# Changing a nanobody against an HPt domain-containing protein

The starting design is a 124-residue nanobody that sits against a helical, aspartate-rich face of its target, an HPt domain-containing protein from Paracoccaceae.

Target sequence: MNVMQHSDIIARKIAEIRPRFLAELSVRLDRFDVLRDQIDTVADPGPLLDELMQGAHRNSGLAATLGFHELGQLSHRAELAIRDHRATARPRPTSDLLDLIDDLLGEMALILQD

Starting nanobody: QVQLVESGGGSVQAGGSLRLSCAASGSTSRIRYMAWFRQAPGKGREGVAVIRYNGDYADAVKGRFTISQDNAKNTLYLQMNSLKPEDTAMYYCAASTEYPSSGLEKLQLLMSYWGQGTQVTVSS

This is the structural model for those sequences.
């Protein structure tokens, strides 16, 4: 298999995956907005944070391949920070964690304005 | 639809202070964040401050400007101290229905609503 044929296969895969990734990202951002609003008011935000963590994990799987490097980095950082928070006994996220989650939601929104 | 109305602009000598206000009215329930921007004559619009848990300010105004908000009244404030001639600009209030991104430069792209602006003029 020559280099030009291999690169054509990769480009076609990206063209197939990108629209679906963006459609899923849009749905996920809508859900993330609801979760983020609820974190401010509920007594135990743990389950909401768990759902955010799962969605962030899904963002990072294809982000770099599709050229969304900042999204990938923010998604990974948010996932790890939520995991670390959930390992503590504290129910309330810190301001630094909330800022990181907000940075992630903002990056998702910026990508989807395209 | 949301309307944003700035007030508190004016002329002041260098070293002086001004307090800007921005009243939001209309369908404000979906506003997530508000911020201040400014535009000097012949320049691009730039972010000045956004209110977060850890407040973000442009480097040029850190330590001199303070952003604050009265959530009950949907009012955003900018306290401007130690004003310099370089601060002369039209100041705009803006509001977003999205959560903010990192960086004041990207934040402009997320803004859904803009006020008409209020002029601040700082004489040397």

Numbering runs sequentially along each chain. From the binder's CDR1 and CDR2, R32 forms a salt bridge with target D37, and R52 with target D99 and D103. In CDR3, binder Y99 lies against target R36, D102 and L105, while binder L109 and L110 meet target L110.

All structures and binding effects described here are computed, not measured. Each round changes the binder and compares it with the parent sequence, the best design so far.

## Round 1: Y99A

What happens when this CDR3 tyrosine is cut back to alanine? Predicted binding is greatly reduced, and the parent sequence stays. The tyrosine rests against target R36, D102 and L105 and hydrogen-bonds to D37. Alanine has neither ring nor hydroxyl, and the model cannot place the variant reliably, suggesting that the tyrosine is an anchor.

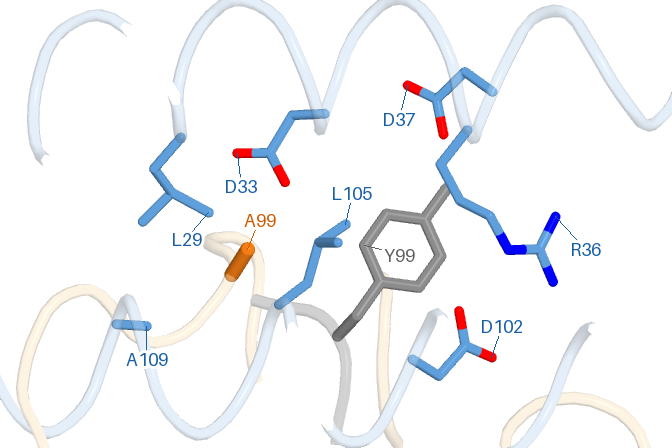
Y99A laid onto the parent's pose near target R36, D37, D102 and L105, with the old side chain gray, the new one orange and target residues blue. Here and below, any dashes link polar atoms that lie close in one sampled model; the description keeps to bonds found in a majority of the models.

## Round 2: Y53S and E98R

How does a smaller CDR2 residue fare alongside a charge reversal in CDR3? The design is more likely to bind, by the model, and both changes enter the parent sequence.

Binder E98 sits near the like charge of target D33, whereas arginine forms salt bridges with D30 and D33 and touches L29. At binder position 53, serine gives up tyrosine's contacts with target D40 and L98, keeps S95, and adds a backbone hydrogen bond to D99. Relieving repulsion is an appealing explanation, but the changes come together, so neither can take the credit.

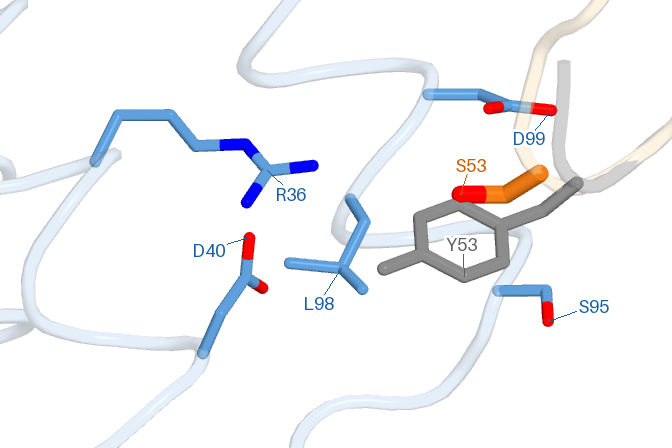
Y53S beside target D40, S95, L98 and D99.

## Round 3: L109V

Can valine stand in for this CDR3 leucine? The predicted effect is negative, so leucine stays. Both touch target L110, and valine also meets Q113. Farther away, CDR2 contacts shift, and binder N54 loses hydrogen bonds to target D96 and D99. The shorter, branched side chain may alter how the nanobody sits, though the local contacts do not explain the loss.

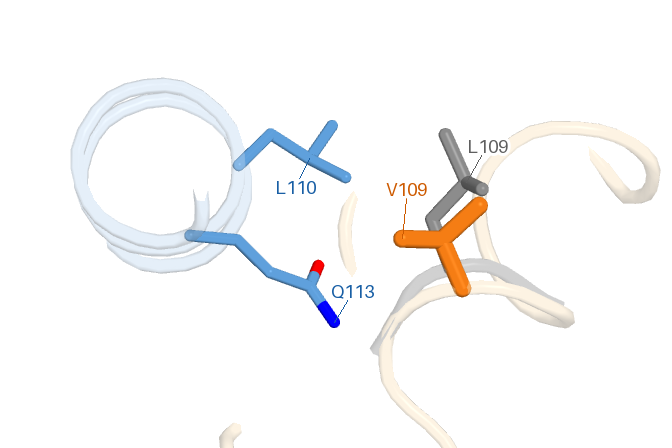
L109V beside target L110 and Q113.

## Round 4: R52M

What if this CDR2 arginine becomes a long but neutral residue? The variant is much less likely to bind, by the model, and is dropped. Arginine forms salt bridges with target D99 and D103 and hydrogen-bonds to the D99 backbone. With methionine, no dependable arrangement emerges, which suggests that this acidic patch needs charge and hydrogen-bond donors as well as reach.

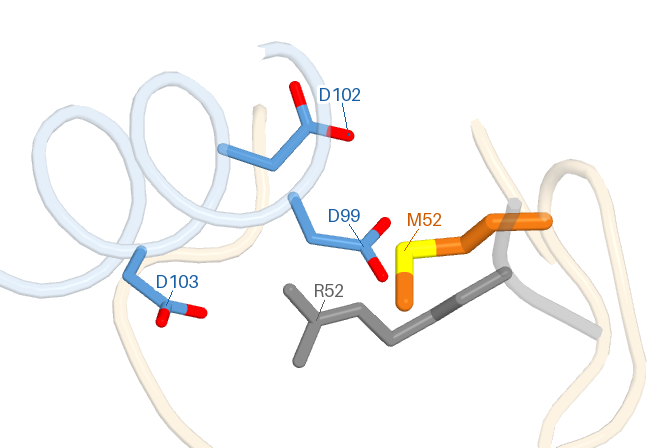
R52M laid onto the parent's pose near target D99, D102 and D103.

## Round 5: R32T and S53T

How do threonines do in CDR1 and CDR2? Predicted binding is sharply reduced, and neither is kept. In the parent sequence, binder R32 pairs with target D33 and D37, while binder S53 contacts target S95 and D99. The variant's placement is uncertain. Losing the positive charge could be responsible, as could crowding from the extra methyl at position 53; this round cannot separate them.

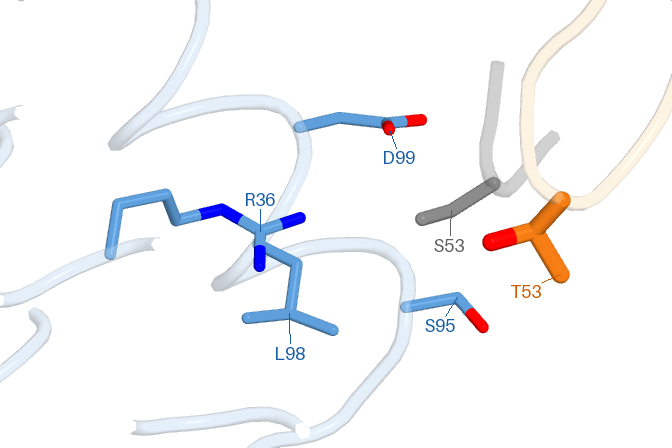
S53T laid onto the parent's pose near target R36, S95, L98 and D99.

## Round 6: S53P and L110H

What follows from proline in CDR2 and histidine in CDR3? The predicted effect is strongly negative, and the parent sequence stands. The model finds no trustworthy fit. Proline restricts the backbone where serine hydrogen-bonds to target D99, and histidine puts a polar ring where leucine meets nonpolar target A109 and L110. Either change, or both, could be the cause.

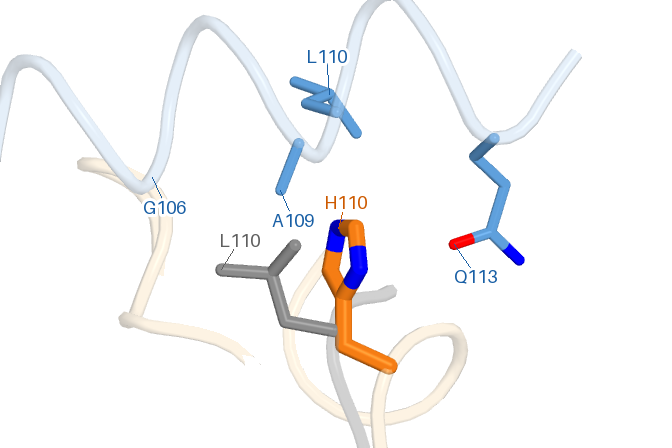
L110H near target G106, A109, L110 and Q113.

## Round 7: S101G

What does removing this CDR3 side chain do? Predicted binding is improved, and glycine joins the parent sequence. Serine presses against target G106, while glycine only grazes D102, D103 and G106. Binder K106 also loses its salt bridge to target E107, so the contacts do not explain the gain. Glycine may let the loop bend or lie more comfortably against the helix.

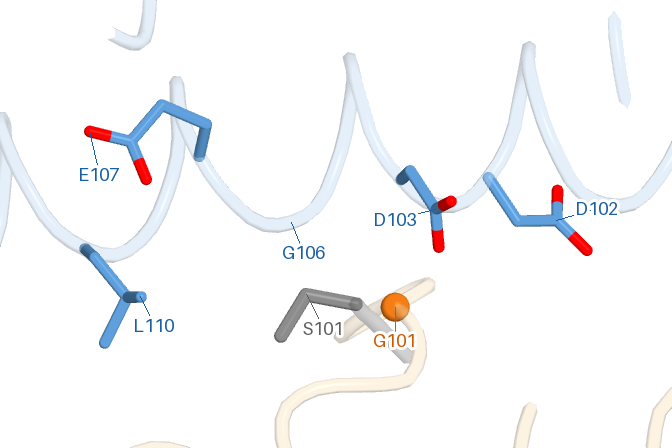
S101G beside target D102, D103, G106 and E107.

## Round 8: R98L

What if leucine replaces the arginine at this CDR3 position? Predicted binding is essentially unchanged, and the parent sequence keeps arginine. The salt bridges to target D30 and D33 disappear, along with the L29 contact, and leucine just brushes A109 and Q113. Those bridges apparently add little overall. If this position helped in round 2, removing the negative charge may have mattered more than adding a positive one.

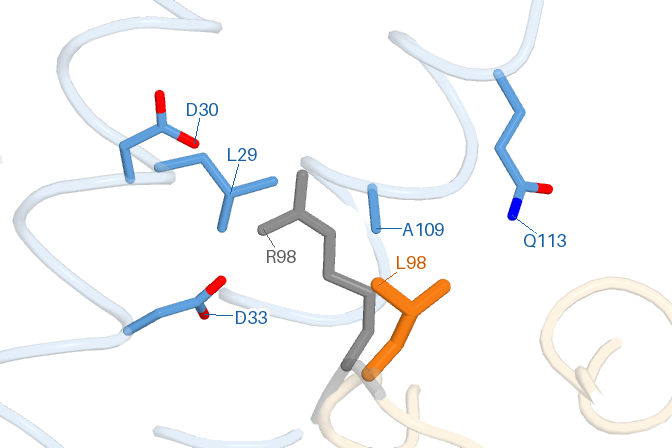
R98L among target L29, D30, D33, A109 and Q113.

## Round 9: Y33W

How does a larger aromatic ring fare in CDR1? This design is less likely to bind, by the model, and is set aside. Tyrosine lies against target D102 and hydrogen-bonds to it, but tryptophan makes only faint contact. The loss of a well-placed polar partner for the aspartate probably accounts for the result.

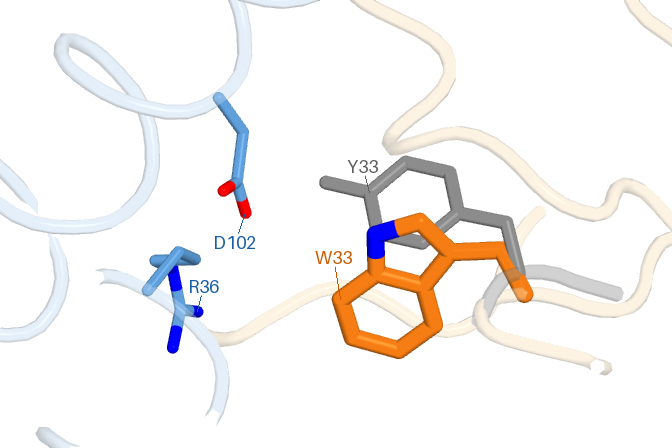
Y33W beside target R36 and D102.

## Round 10: Y33F and L110F

What about phenylalanine in both CDR1 and CDR3? The predicted effect is negative, and neither change is carried forward. Without its hydroxyl, binder residue 33 loses target D102 and has no lasting contact. Binder F110 keeps target L110 but trades A109 for G106, and binder K106 comes away from target L110. Both sites offer plausible causes, and their shares are unknown.

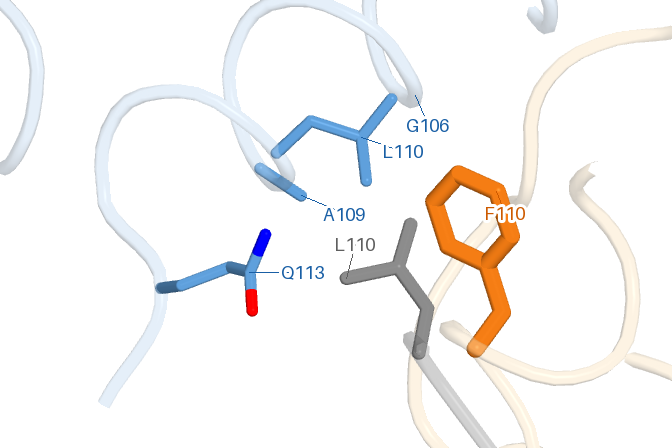
L110F beside target G106, A109 and L110.

## Round 11: L110W

Can tryptophan take this CDR3 leucine's place? Predicted binding is reduced, so the parent sequence holds. Leucine fits against target A109 and L110, whereas tryptophan rests only on G106. Elsewhere, binder R32 loses target D33 and binder R98 loses target L29. The patch seems to suit an aliphatic side chain better than a ring, consistent with the histidine and phenylalanine variants, although those carry other changes.

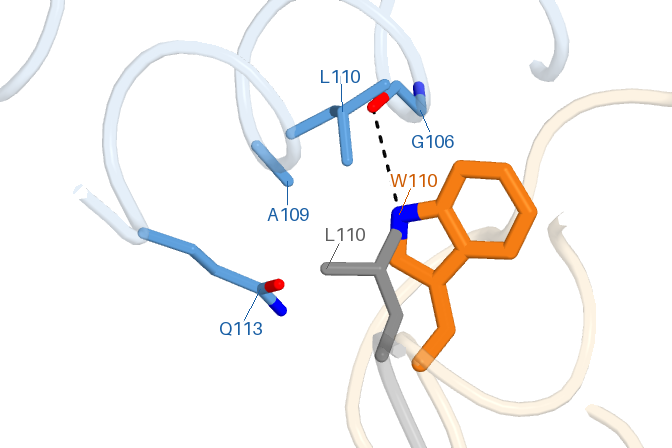
L110W beside target G106, A109 and L110.

## Round 12: Y99H

How does a smaller ring perform at this CDR3 position? The model rates it less likely to bind, and tyrosine is retained. Histidine preserves the contacts with target D33, R36 and L105 and the hydrogen bond to D37. It loses the D102 contact and the backbone hydrogen bond with target G106. Partial filling of the site would explain why it falls short of tyrosine yet suffers less than alanine did.

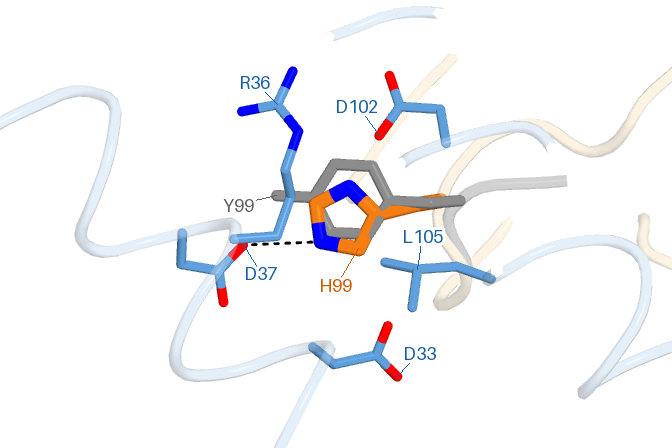
Y99H among target D33, R36, D37, D102 and L105.

## Round 13: Y33R

What happens with a positive charge at this CDR1 position? Predicted binding is greatly improved, and arginine enters the parent sequence. Tyrosine's hydrogen bond to target D102 becomes a salt bridge. That appears to outweigh both the nearby like charge of target R36 and a lost backbone hydrogen bond between binder L109 and target Q113. Together with the tryptophan and phenylalanine variants, this suggests that engaging D102 matters more than aromatic bulk.

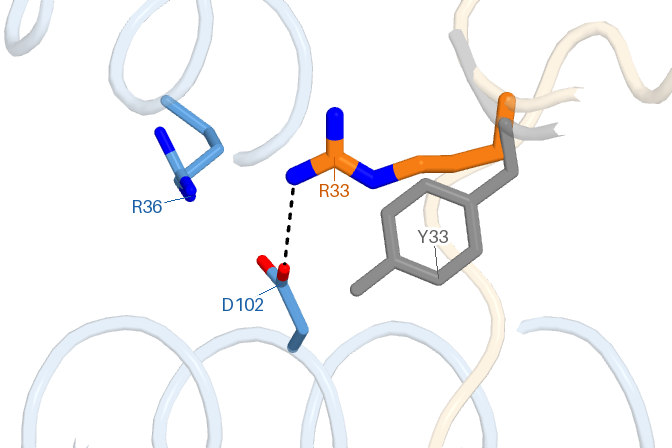
Y33R beside target R36 and D102.

## Round 14: G101S

What if serine returns to this CDR3 position, now that binder R33 is present? The predicted effect is strongly negative, and glycine stays. Serine again presses on target G106, and binder L109 regains its bond to target Q113, while binder R98 loses target A109. These shifts hardly explain so large a drop, but both comparisons favor glycine, perhaps because the loop needs its flexibility or small size.

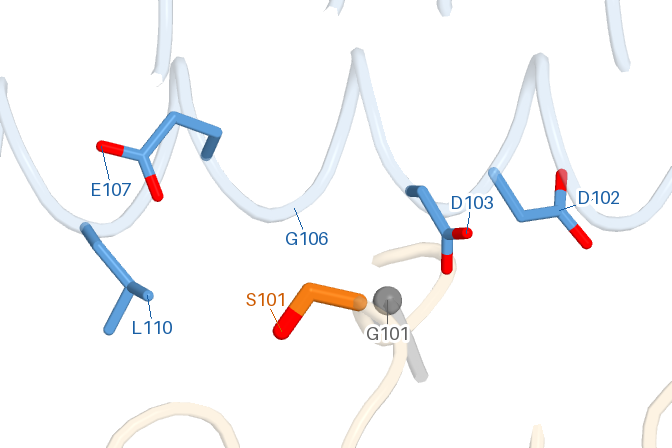
G101S beside target D102, D103 and G106.

## Round 15: N54D

How does an acid fare in place of this CDR2 amide? Predicted binding is about the same, and the parent sequence keeps asparagine. Asparagine hydrogen-bonds to target D96 and D99, while aspartate holds no consistent contact. Neighboring binder S53 leaves target S95 and L98 but still bonds to D99. The asparagine's bonds therefore seem dispensable, and aspartate may avoid repulsion by staying clear of the target.

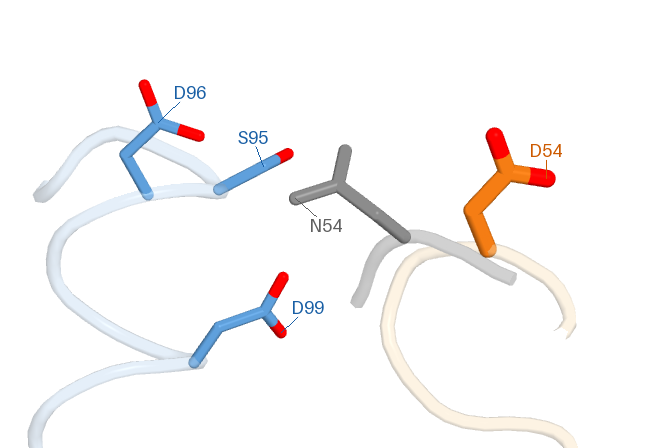
N54D near target S95, D96 and D99.

## Round 16: S53G

What does glycine do at this CDR2 position? The design is far less likely to bind, by the model, so serine remains. In the parent sequence, serine hydrogen-bonds to target R36, touches S95 and L98, and bonds through its backbone to D99. Glycine maintains none of these, and binder R52 loses its salt bridge to target D103 and part of its hold on D99. Serine probably helps keep the loop and its arginine in position.

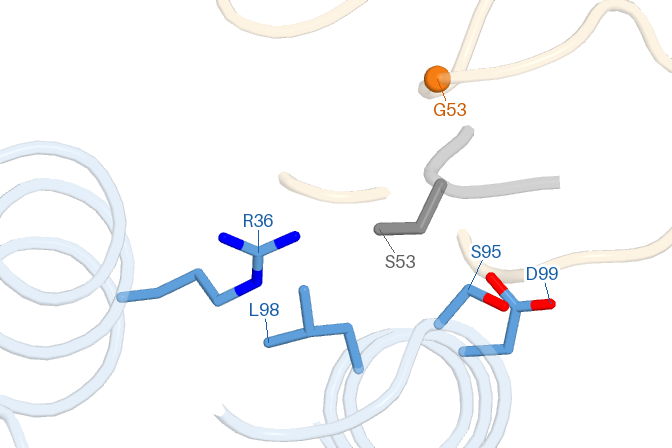
S53G near target R36, S95, L98 and D99.

## The resulting design

The best design comes from round 13 and carries Y33R, Y53S, E98R and S101G. Its predicted binding is greatly improved over the start, and the model is confident in its interface.

Final nanobody: QVQLVESGGGSVQAGGSLRLSCAASGSTSRIRRMAWFRQAPGKGREGVAVIRSNGDYADAVKGRFTISQDNAKNTLYLQMNSLKPEDTAMYYCAASTRYPGSGLEKLQLLMSYWGQGTQVTVSS

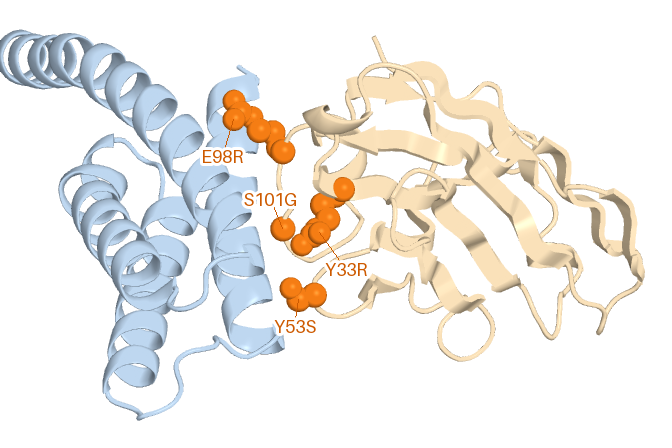
The whole final complex, with the target pale blue, the binder pale orange and side chains that differ from the start as orange spheres.

## What this target wants from a binder

The predictions favor arginines that reach the target's aspartates: binder R33 for D102 and binder R52 for D99 and D103. Binder R32, facing target D33 and D37, probably belongs with them, though it is never changed alone. Tyrosine is preferred at binder position 99, spanning the site between the target's helices and bonding to D37. The model also favors serine at binder position 53, glycine at 101, and leucines at 109 and 110 against the nonpolar patch around target L110.

Binder positions 54 and 98 are more tolerant, despite their polar contacts. The changes to avoid, by these predictions, are neutralizing binder R52, shrinking Y99, and putting tryptophan at 33, glycine at 53, serine at 101, valine at 109 or a bulky ring at 110.